Tuning a minibinder against a SnoaL-like domain

The starting design is a helical minibinder of 83 residues, set against a SnoaL-like domain-containing protein from the PVC group.

Target: MTAQLPSTAAAFLRTVNEHAPAGFITLFTEDAVVDDAGREIRGREAIREWAAHDIFAANVTFEVHNVSGTDGDATITTRVDGTFDRTGLPDPLIMTFRVVGERGKVSGLTCRLPG

Starting design: MSEVDELIEWLEERFRKGLSDEDEEEFMRRFERIRASEEVRREVEDRIAELIKLLLNNGEVSVFYVIRKNSELLSKLRKVPAQ

Modelled complex:
């Protein structure tokens, strides 16, 4: 049973799960930062390219296992699926996403493996 | 050090620096110079799986990048005919 999600986290998950790259990028502020395990992707254009190659091309989907925090700073734990080859990856593949923002926009997204 | 060990050490270095498409082609050239049998291919795939686990545990490399490159390498390896 999925806990109630803050609105920005819900939009993040929905745009990925619906495979909507145009909607996805509109969630981010112009100077937003994605931090994928220490790699910073800064600015909306760089984030668009990152998401196109690393998220949407692999048909990534997220199944929420846990949510905590507030609308402006939420952490979600998901099972990550997609069309990528799973050989050598953890099974299931679990990631955490910290979604930071204000006024319905994402200014920071931090992606990590748990543990 | 075996030829597989050398290949995997080279691959790890390139993975950490940003494995390019040209690096993937060079990986395949190096793999093909080893006498490629089904046993060698399986060993290389197992070693890649170990490398992927190491990279993900350390948090030193972007997770989504590792996922994508792993898929690309495995796809290329599986297209090589077995001896």
């Amino acid at each position: 049973m999925t806990a109630q999600l803050p609105s920005t986290a819900a939009a993040f998950l929905r745009t990925v799960n619906e495979h909507a790259p145009a909607g996805f990028i509109t969630l981010f502020t112009e100077d937003a930062v994605v931090d994928d395990a220490g790699r910073e992707i800064r600015g909306r254009e760089a984030i668009r390219e990152w998401a196109a190659h690393d998220i949407f091309a692999a048909n990534v989907t997220f199944e929420v296992h846990n949510v905590s925090g507030t609308d402006g700073d939420a952490t979600i734990t998901t099972r990550v699926d997609g069309t990528f080859d799973r050989t050598g990856l953890p099974d299931p593949l679990i990631m955490t996403f910290r979604v930071v923002g204000e006024r319905g926009k994402v200014s920071g997204l931090t992606c990590r493996l748990p543990g | 050090m075996s030829e597989v060990d050398e290949l995997i050490e080279w691959l790890e270095e390139r993975f950490r620096k940003g494995l390019s498409d040209e690096d993937e082609e060079e990986f395949m050239r190096r793999f093909e110079r080893i006498r490629a049998s089904e046993e060698v291919r399986r060993e290389v795939e197992d070693r890649i799986a170990e490398l992927i686990k190491l990279l993900l545990n350390n948090g030193e490399v972007s997770v989504f990048y590792v996922i994508r490159k792993n898929s690309e390498l495995l796809s290329k390896l599986r297209k090589v005919p077995a001896q």

The binder leans mainly on its fourth helix. Its Val63, Phe64 and Ile67 meet largely hydrophobic target surfaces, while its Asn70, Ser71, Leu74 and Arg78 follow the target loop containing Asp85 and Thr87. All structures and outcomes here are computed, not measured, with each effect coming from a comparison of predicted interfaces. Every step mutates the binder, working from the best design so far, the baseline.

1. Q: Do Phe64 to Val and Ile67 to Gly make a better binder? A: No, a far poorer one is predicted, with no reliable placement on the target. Phe64 normally fills a pocket including the target's Trp50, Ile55, Met95 and Phe97, and Ile67 covers its Phe84 and Leu89. Shrinking both probably removes too much hydrophobic surface.

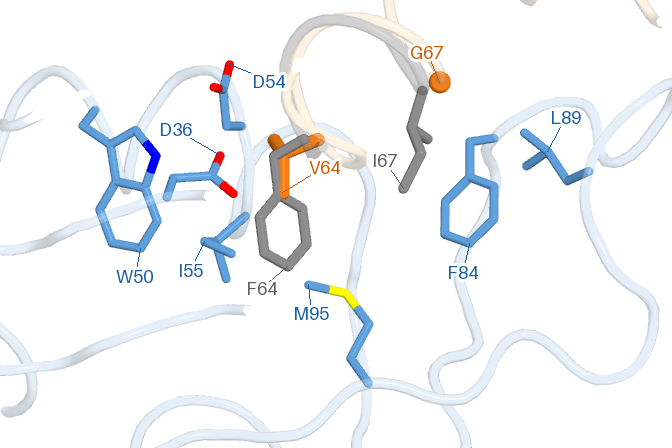
Phe64 to Val and Ile67 to Gly, overlaid on the baseline pose near target Trp50, Phe84 and Met95, with old side chains gray, new ones orange and target residues blue. Only one of the repeated predictions is pictured each time, with dashes for its possible hydrogen bonds; the text follows the consensus of the predictions, so the two can differ.

2. Q: Do Ala49 to Trp and Leu56 to Phe strengthen, weaken or preserve binding? A: They weaken it greatly, by this estimate, and the docking becomes uncertain. In the baseline's third helix, Ala49 grazes target Gly88 and Leu56 rests against target Leu113. Either aromatic replacement may be too bulky.

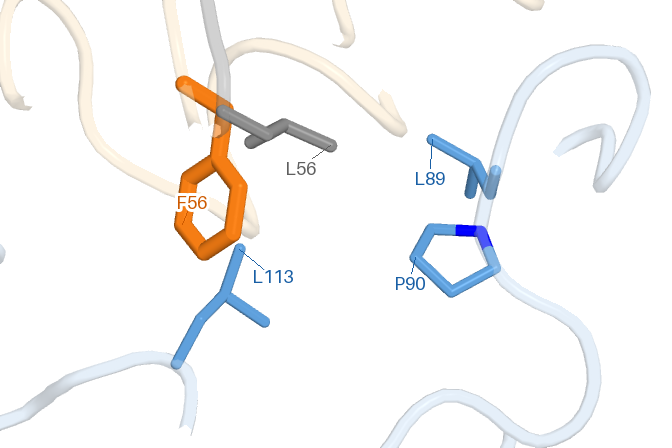
Leu56 to Phe, overlaid on the baseline pose near target Leu89, Pro90 and Leu113.

3. Q: Are Ser62 to Arg and Ile67 to Val neutral for binding? A: No, they are predicted to be detrimental. Val67 keeps its partners. Arg62, in the loop before the fourth helix, trades a hydrogen bond to target Asp36 for a salt bridge to target Asp54. Meanwhile, binder Phe64 loses its backbone bond to that same Asp36 and its packing against target Trp50 and Cys111, which may outweigh the gain.

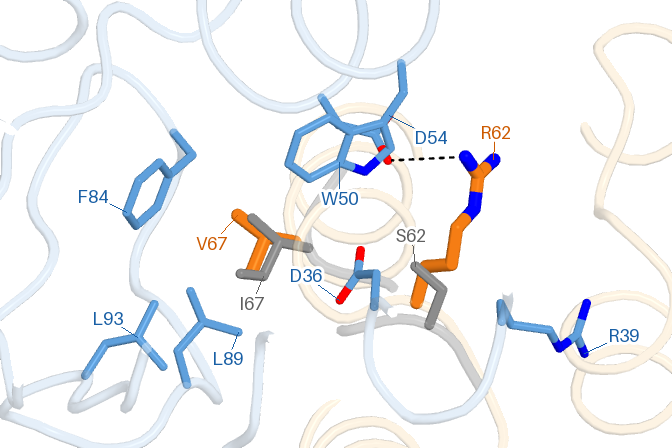
Ser62 to Arg and Ile67 to Val, with target Asp36, Asp54, Phe84 and Leu89.

4. Q: Is the version with Glu12 to Lys and Asn70 to Asp a better binder? A: No, it is modelled as far poorer, without a dependable pose. Glu12 has no steady target contact, but Asn70 hydrogen-bonds to the backbone of target Thr87. Aspartate lacks the amide donor and brings negative charge near target Asp85, making it the likelier culprit.

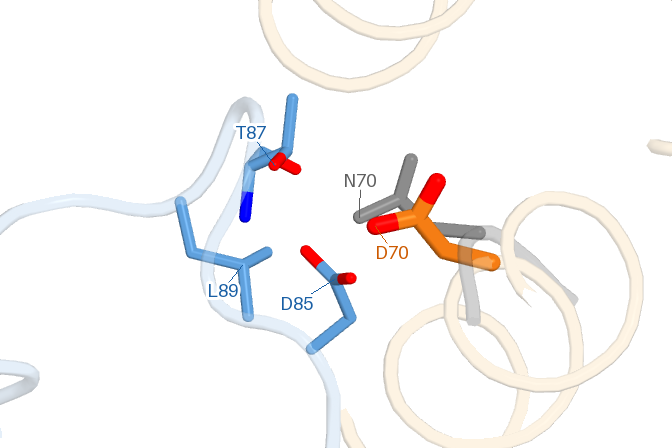
Asn70 to Asp, with target Asp85, Thr87 and Leu89.

5. Q: What is the best estimate for Ser62 to Arg with Ser71 to Lys? A: Much weaker predicted binding, and no clear docking. The serines hydrogen-bond to target Asp36 and the backbone of target Asp85, respectively. Arg62 still allowed a pose in step 3, so suspicion falls on the long lysine replacing a short side chain.

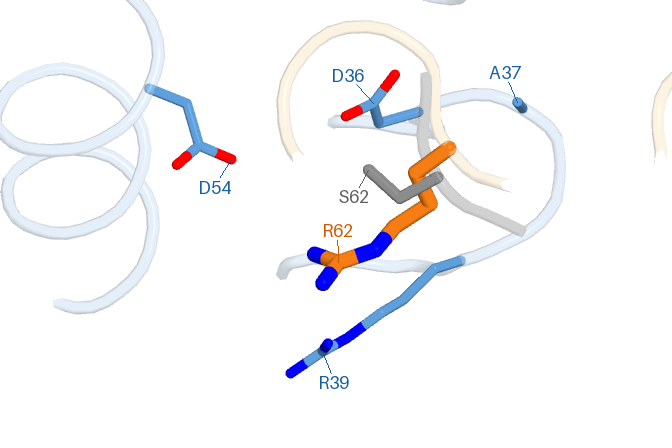
Ser62 to Arg, with target Asp36, Arg39 and Asp54.

6. Q: Is Phe64 to Ser with Arg78 to Lys a neutral change? A: No, it is computed to be very detrimental, leaving the complex uncertain. Lysine could in principle keep Arg78's salt bridge to target Asp85. A small, polar serine would leave the hydrophobic pocket mostly empty, which seems the larger problem.

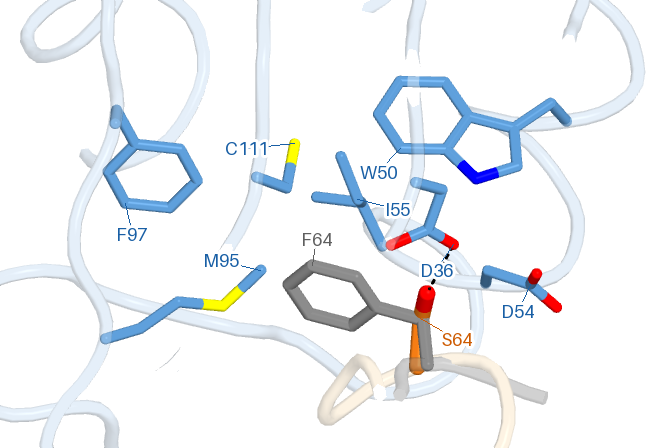
Phe64 to Ser, with target Trp50, Ile55, Met95 and Phe97.

7. Q: Do Ile52 to Val and Arg68 to Tyr improve on the baseline? A: No, predicted binding is far poorer and the placement unreliable. Ile52 only brushes target Gly88 and Leu89, whereas Arg68 lies against target His53 and pairs with target Asp54. Uncharged tyrosine cannot form that salt bridge, a plausible cost.

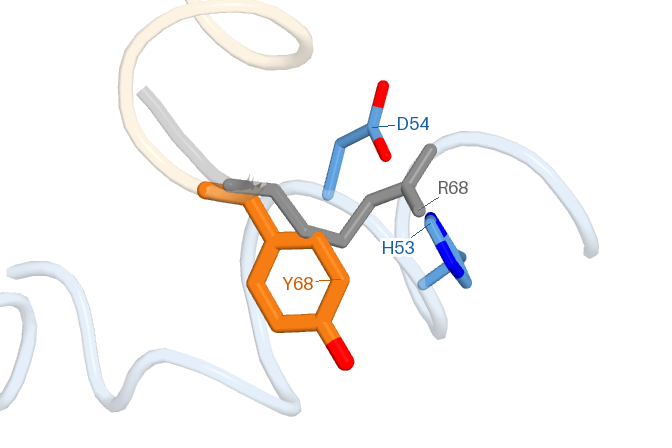
Arg68 to Tyr, with target His53 and Asp54.

8. Q: Do Tyr65 to Phe and Ser71 to Gly strengthen, weaken or preserve binding? A: They weaken it sharply in the prediction, and no trustworthy pose emerges. Both remove a hydroxyl. Tyr65 hardly meets the target, but Ser71 bonds to the backbone of target Asp85, and glycine may also loosen the helix.

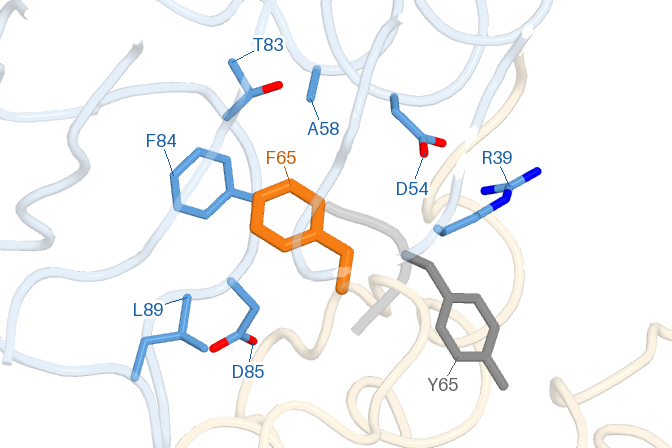
Tyr65 to Phe, overlaid on the baseline pose near target Arg39 and Asp54.

9. Q: Are Ser62 to Pro and Val63 to Ile neutral? A: No, they are predicted to be highly beneficial, and this becomes the baseline. Pro62 gives up serine's hydrogen bond but stays against target Asp36 and Arg39, perhaps stiffening the entry to the helix. Ile63 keeps valine's contacts with target Met95 and Leu113, and its extra carbon extends them to Ala37 and Arg112. Either mutation, or both, could account for the gain.

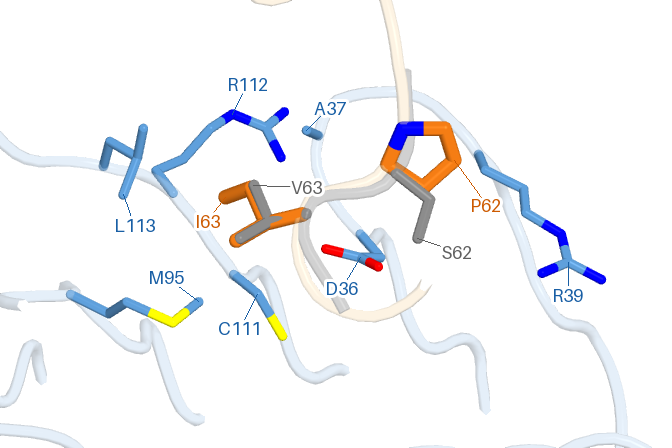
Ser62 to Pro and Val63 to Ile, with target Asp36, Ala37, Met95 and Arg112.

10. Q: Do Ala49 to Leu and Phe64 to Trp give a better binder? A: No, a far poorer one is expected. Trp64 reaches further, adding target Val60, Phe62 and Val80, and Leu49 presses against target Thr87 and Gly88. However, binder Ile52 and Leu74 lose contact with that loop, suggesting that Leu49 may crowd it.

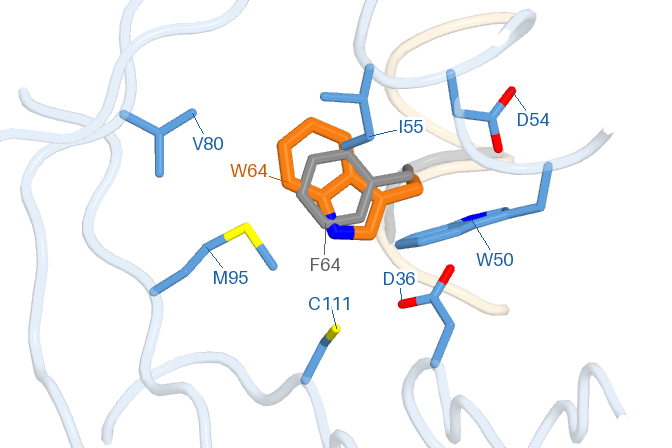
Phe64 to Trp, with target Trp50, Ile55, Val80 and Met95.

11. Q: How is binding expected to respond to Ala49 to Asp and Ile63 to Leu? A: It weakens greatly, by this estimate, with no settled docking. Aspartate puts a charge where alanine skimmed target Thr87 and Gly88. Leucine branches differently from isoleucine and may fit less well against target Met95 and Leu113.

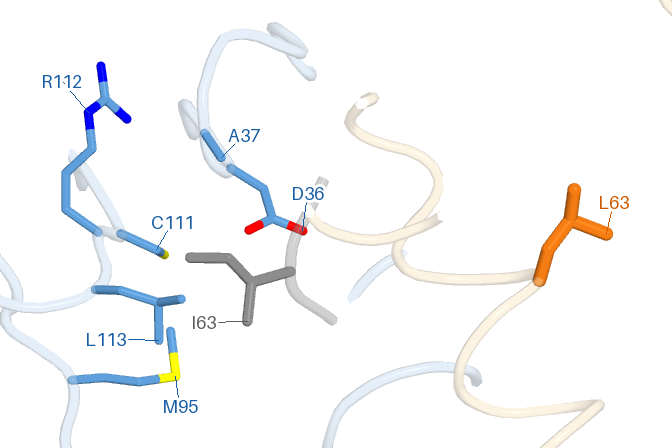
Ile63 to Leu, overlaid on the baseline pose near target Ala37, Met95 and Leu113.

12. Q: Is Phe64 to Trp with Ser71 to Thr a neutral change? A: No, it is predicted to be beneficial, and both mutations join the baseline. Trp64 again adds target Val60, Phe62 and Val80. Thr71 keeps the hydrogen bond to the backbone of target Asp85 and, now carrying a methyl, packs against that residue and Phe84. This points to Leu49 as the trouble in step 10.

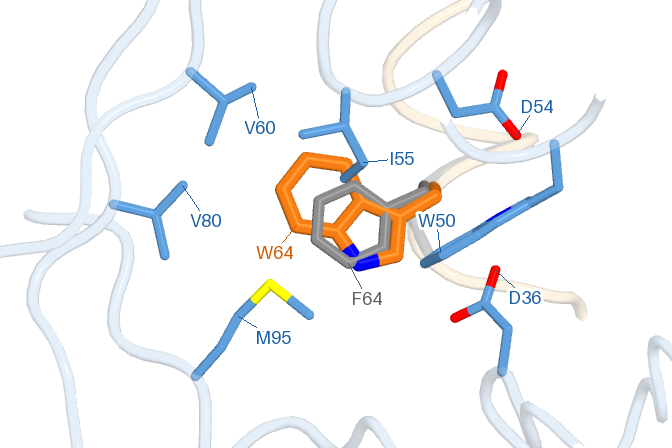
Phe64 to Trp, with target Trp50, Val60, Val80 and Met95.

13. Q: Is the version with Trp64 to Phe and Leu74 to Met a better binder? A: No, it is modelled as poorer. Met74 touches target Asp85 and Thr87 just as leucine did, while Phe64 falls short of target Val60, Phe62 and Val80. The less completely filled pocket is the likelier explanation.

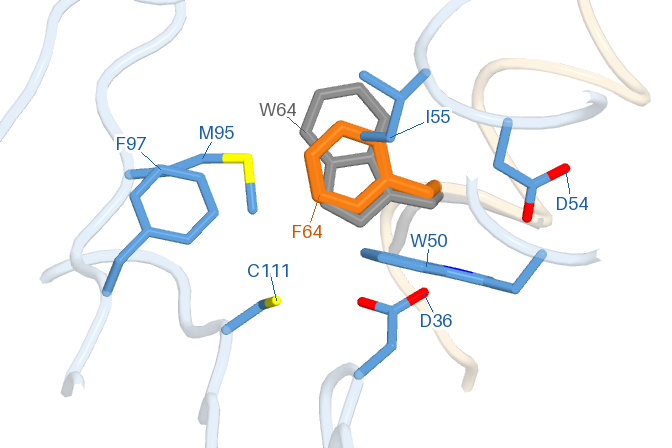
Trp64 to Phe, with target Trp50, Ile55, Met95 and Phe97.

14. Q: Do Lys53 to Met and Ile63 to Phe strengthen, weaken or preserve binding? A: They weaken it greatly, in this prediction. Met53 adds target Leu89 to its contact with Gly88, and Phe63 keeps isoleucine's partners. Yet binder Trp64 loses target Phe97 and binder Ile52 loses target Gly88, so the new ring may be nudging the binder out of position.

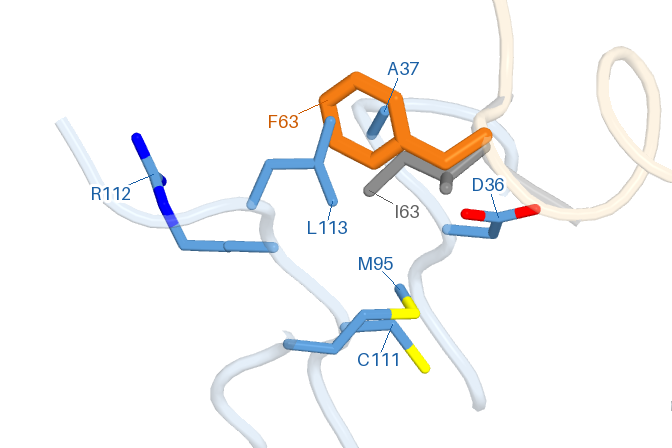
Ile63 to Phe, with target Ala37, Met95, Arg112 and Leu113.

15. Q: Are Ile52 to Phe and Ile63 to Met neutral? A: No, they are computed to be very detrimental. Phe52 slips off target Gly88, and Met63 exchanges target Ala37 for Cys111. Binder Trp64 again loses target Phe97, and binder Arg68 approaches the similarly charged target Arg39. Both hint at a shifted fit.

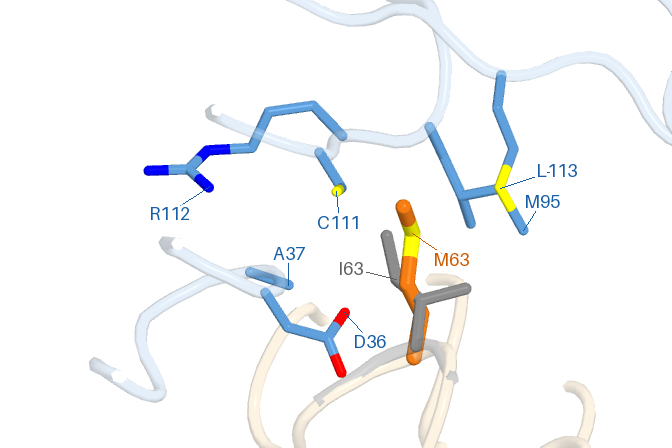
Ile63 to Met, with target Ala37, Met95 and Cys111.

16. Q: Do Glu12 to Arg and Trp64 to Phe make a better binder? A: No, a poorer one is predicted. Binder position 12 has no lasting target contact either way. Phe64 again gives up target Val60, Phe62 and Val80, and binder Thr71 loses target Phe84. Together with step 13, this supports tryptophan in the pocket.

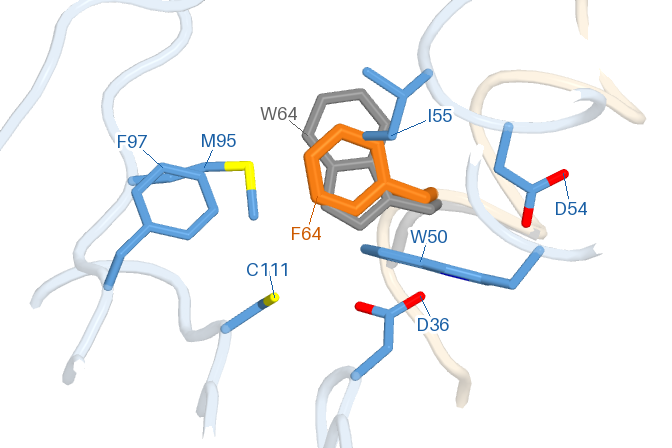
Trp64 to Phe, with target Trp50, Ile55, Met95 and Phe97.

17. Q: What is the best estimate for Ile63 to Val with Asn70 to Leu? A: Much weaker predicted binding. Val63 no longer reaches target Ala37 and Arg112, and Leu70, unable to make asparagine's hydrogen bond to target Thr87, has no steady partner. Both losses may contribute.

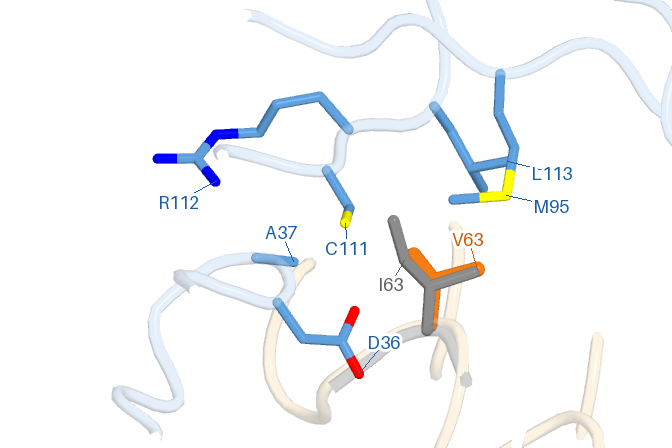
Ile63 to Val, with target Ala37, Met95, Arg112 and Leu113.

The best design overall comes from step 12 and carries Ser62 to Pro, Val63 to Ile, Phe64 to Trp and Ser71 to Thr. Its modelled interface is confident, and it is predicted to bind far better than the start.

Final design: MSEVDELIEWLEERFRKGLSDEDEEEFMRRFERIRASEEVRREVEDRIAELIKLLLNNGEVPIWYVIRKNTELLSKLRKVPAQ

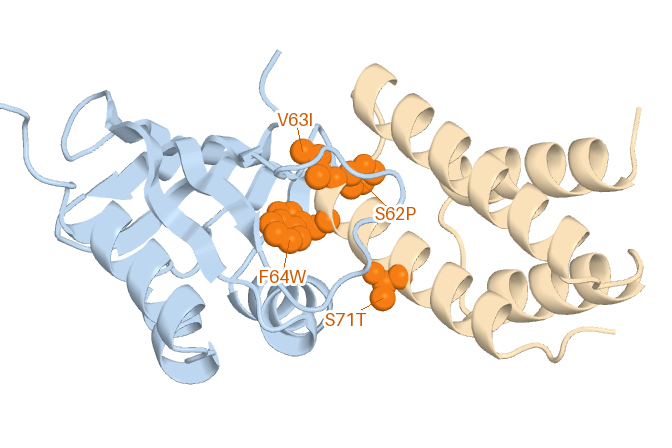
The final complex, with the target pale blue, the binder pale orange and side chains that differ from the start as orange spheres.

So what does this target want? The predictions favor a large aromatic at binder position 64, preferably tryptophan, flanked by isoleucines at 63 and 67. Proline suits 62, with the backbones of 63 and 64 bonding to target Asp36. Along the target's Asp85 to Thr87 loop, they favor compact hydrogen-bonding side chains, Asn70 and Thr71, beside Leu74. Binder Arg68 and Arg78 supply positive charges for target Asp54 and Asp85, while binder Ile52, Lys53 and Leu56 provide lighter support.

The predictions argue against small side chains at 64, anything larger than alanine at 49, reshaping Ile63, and giving up the polar contacts at 68, 70 and 71. Because the mutations come in pairs, each single preference remains an inference.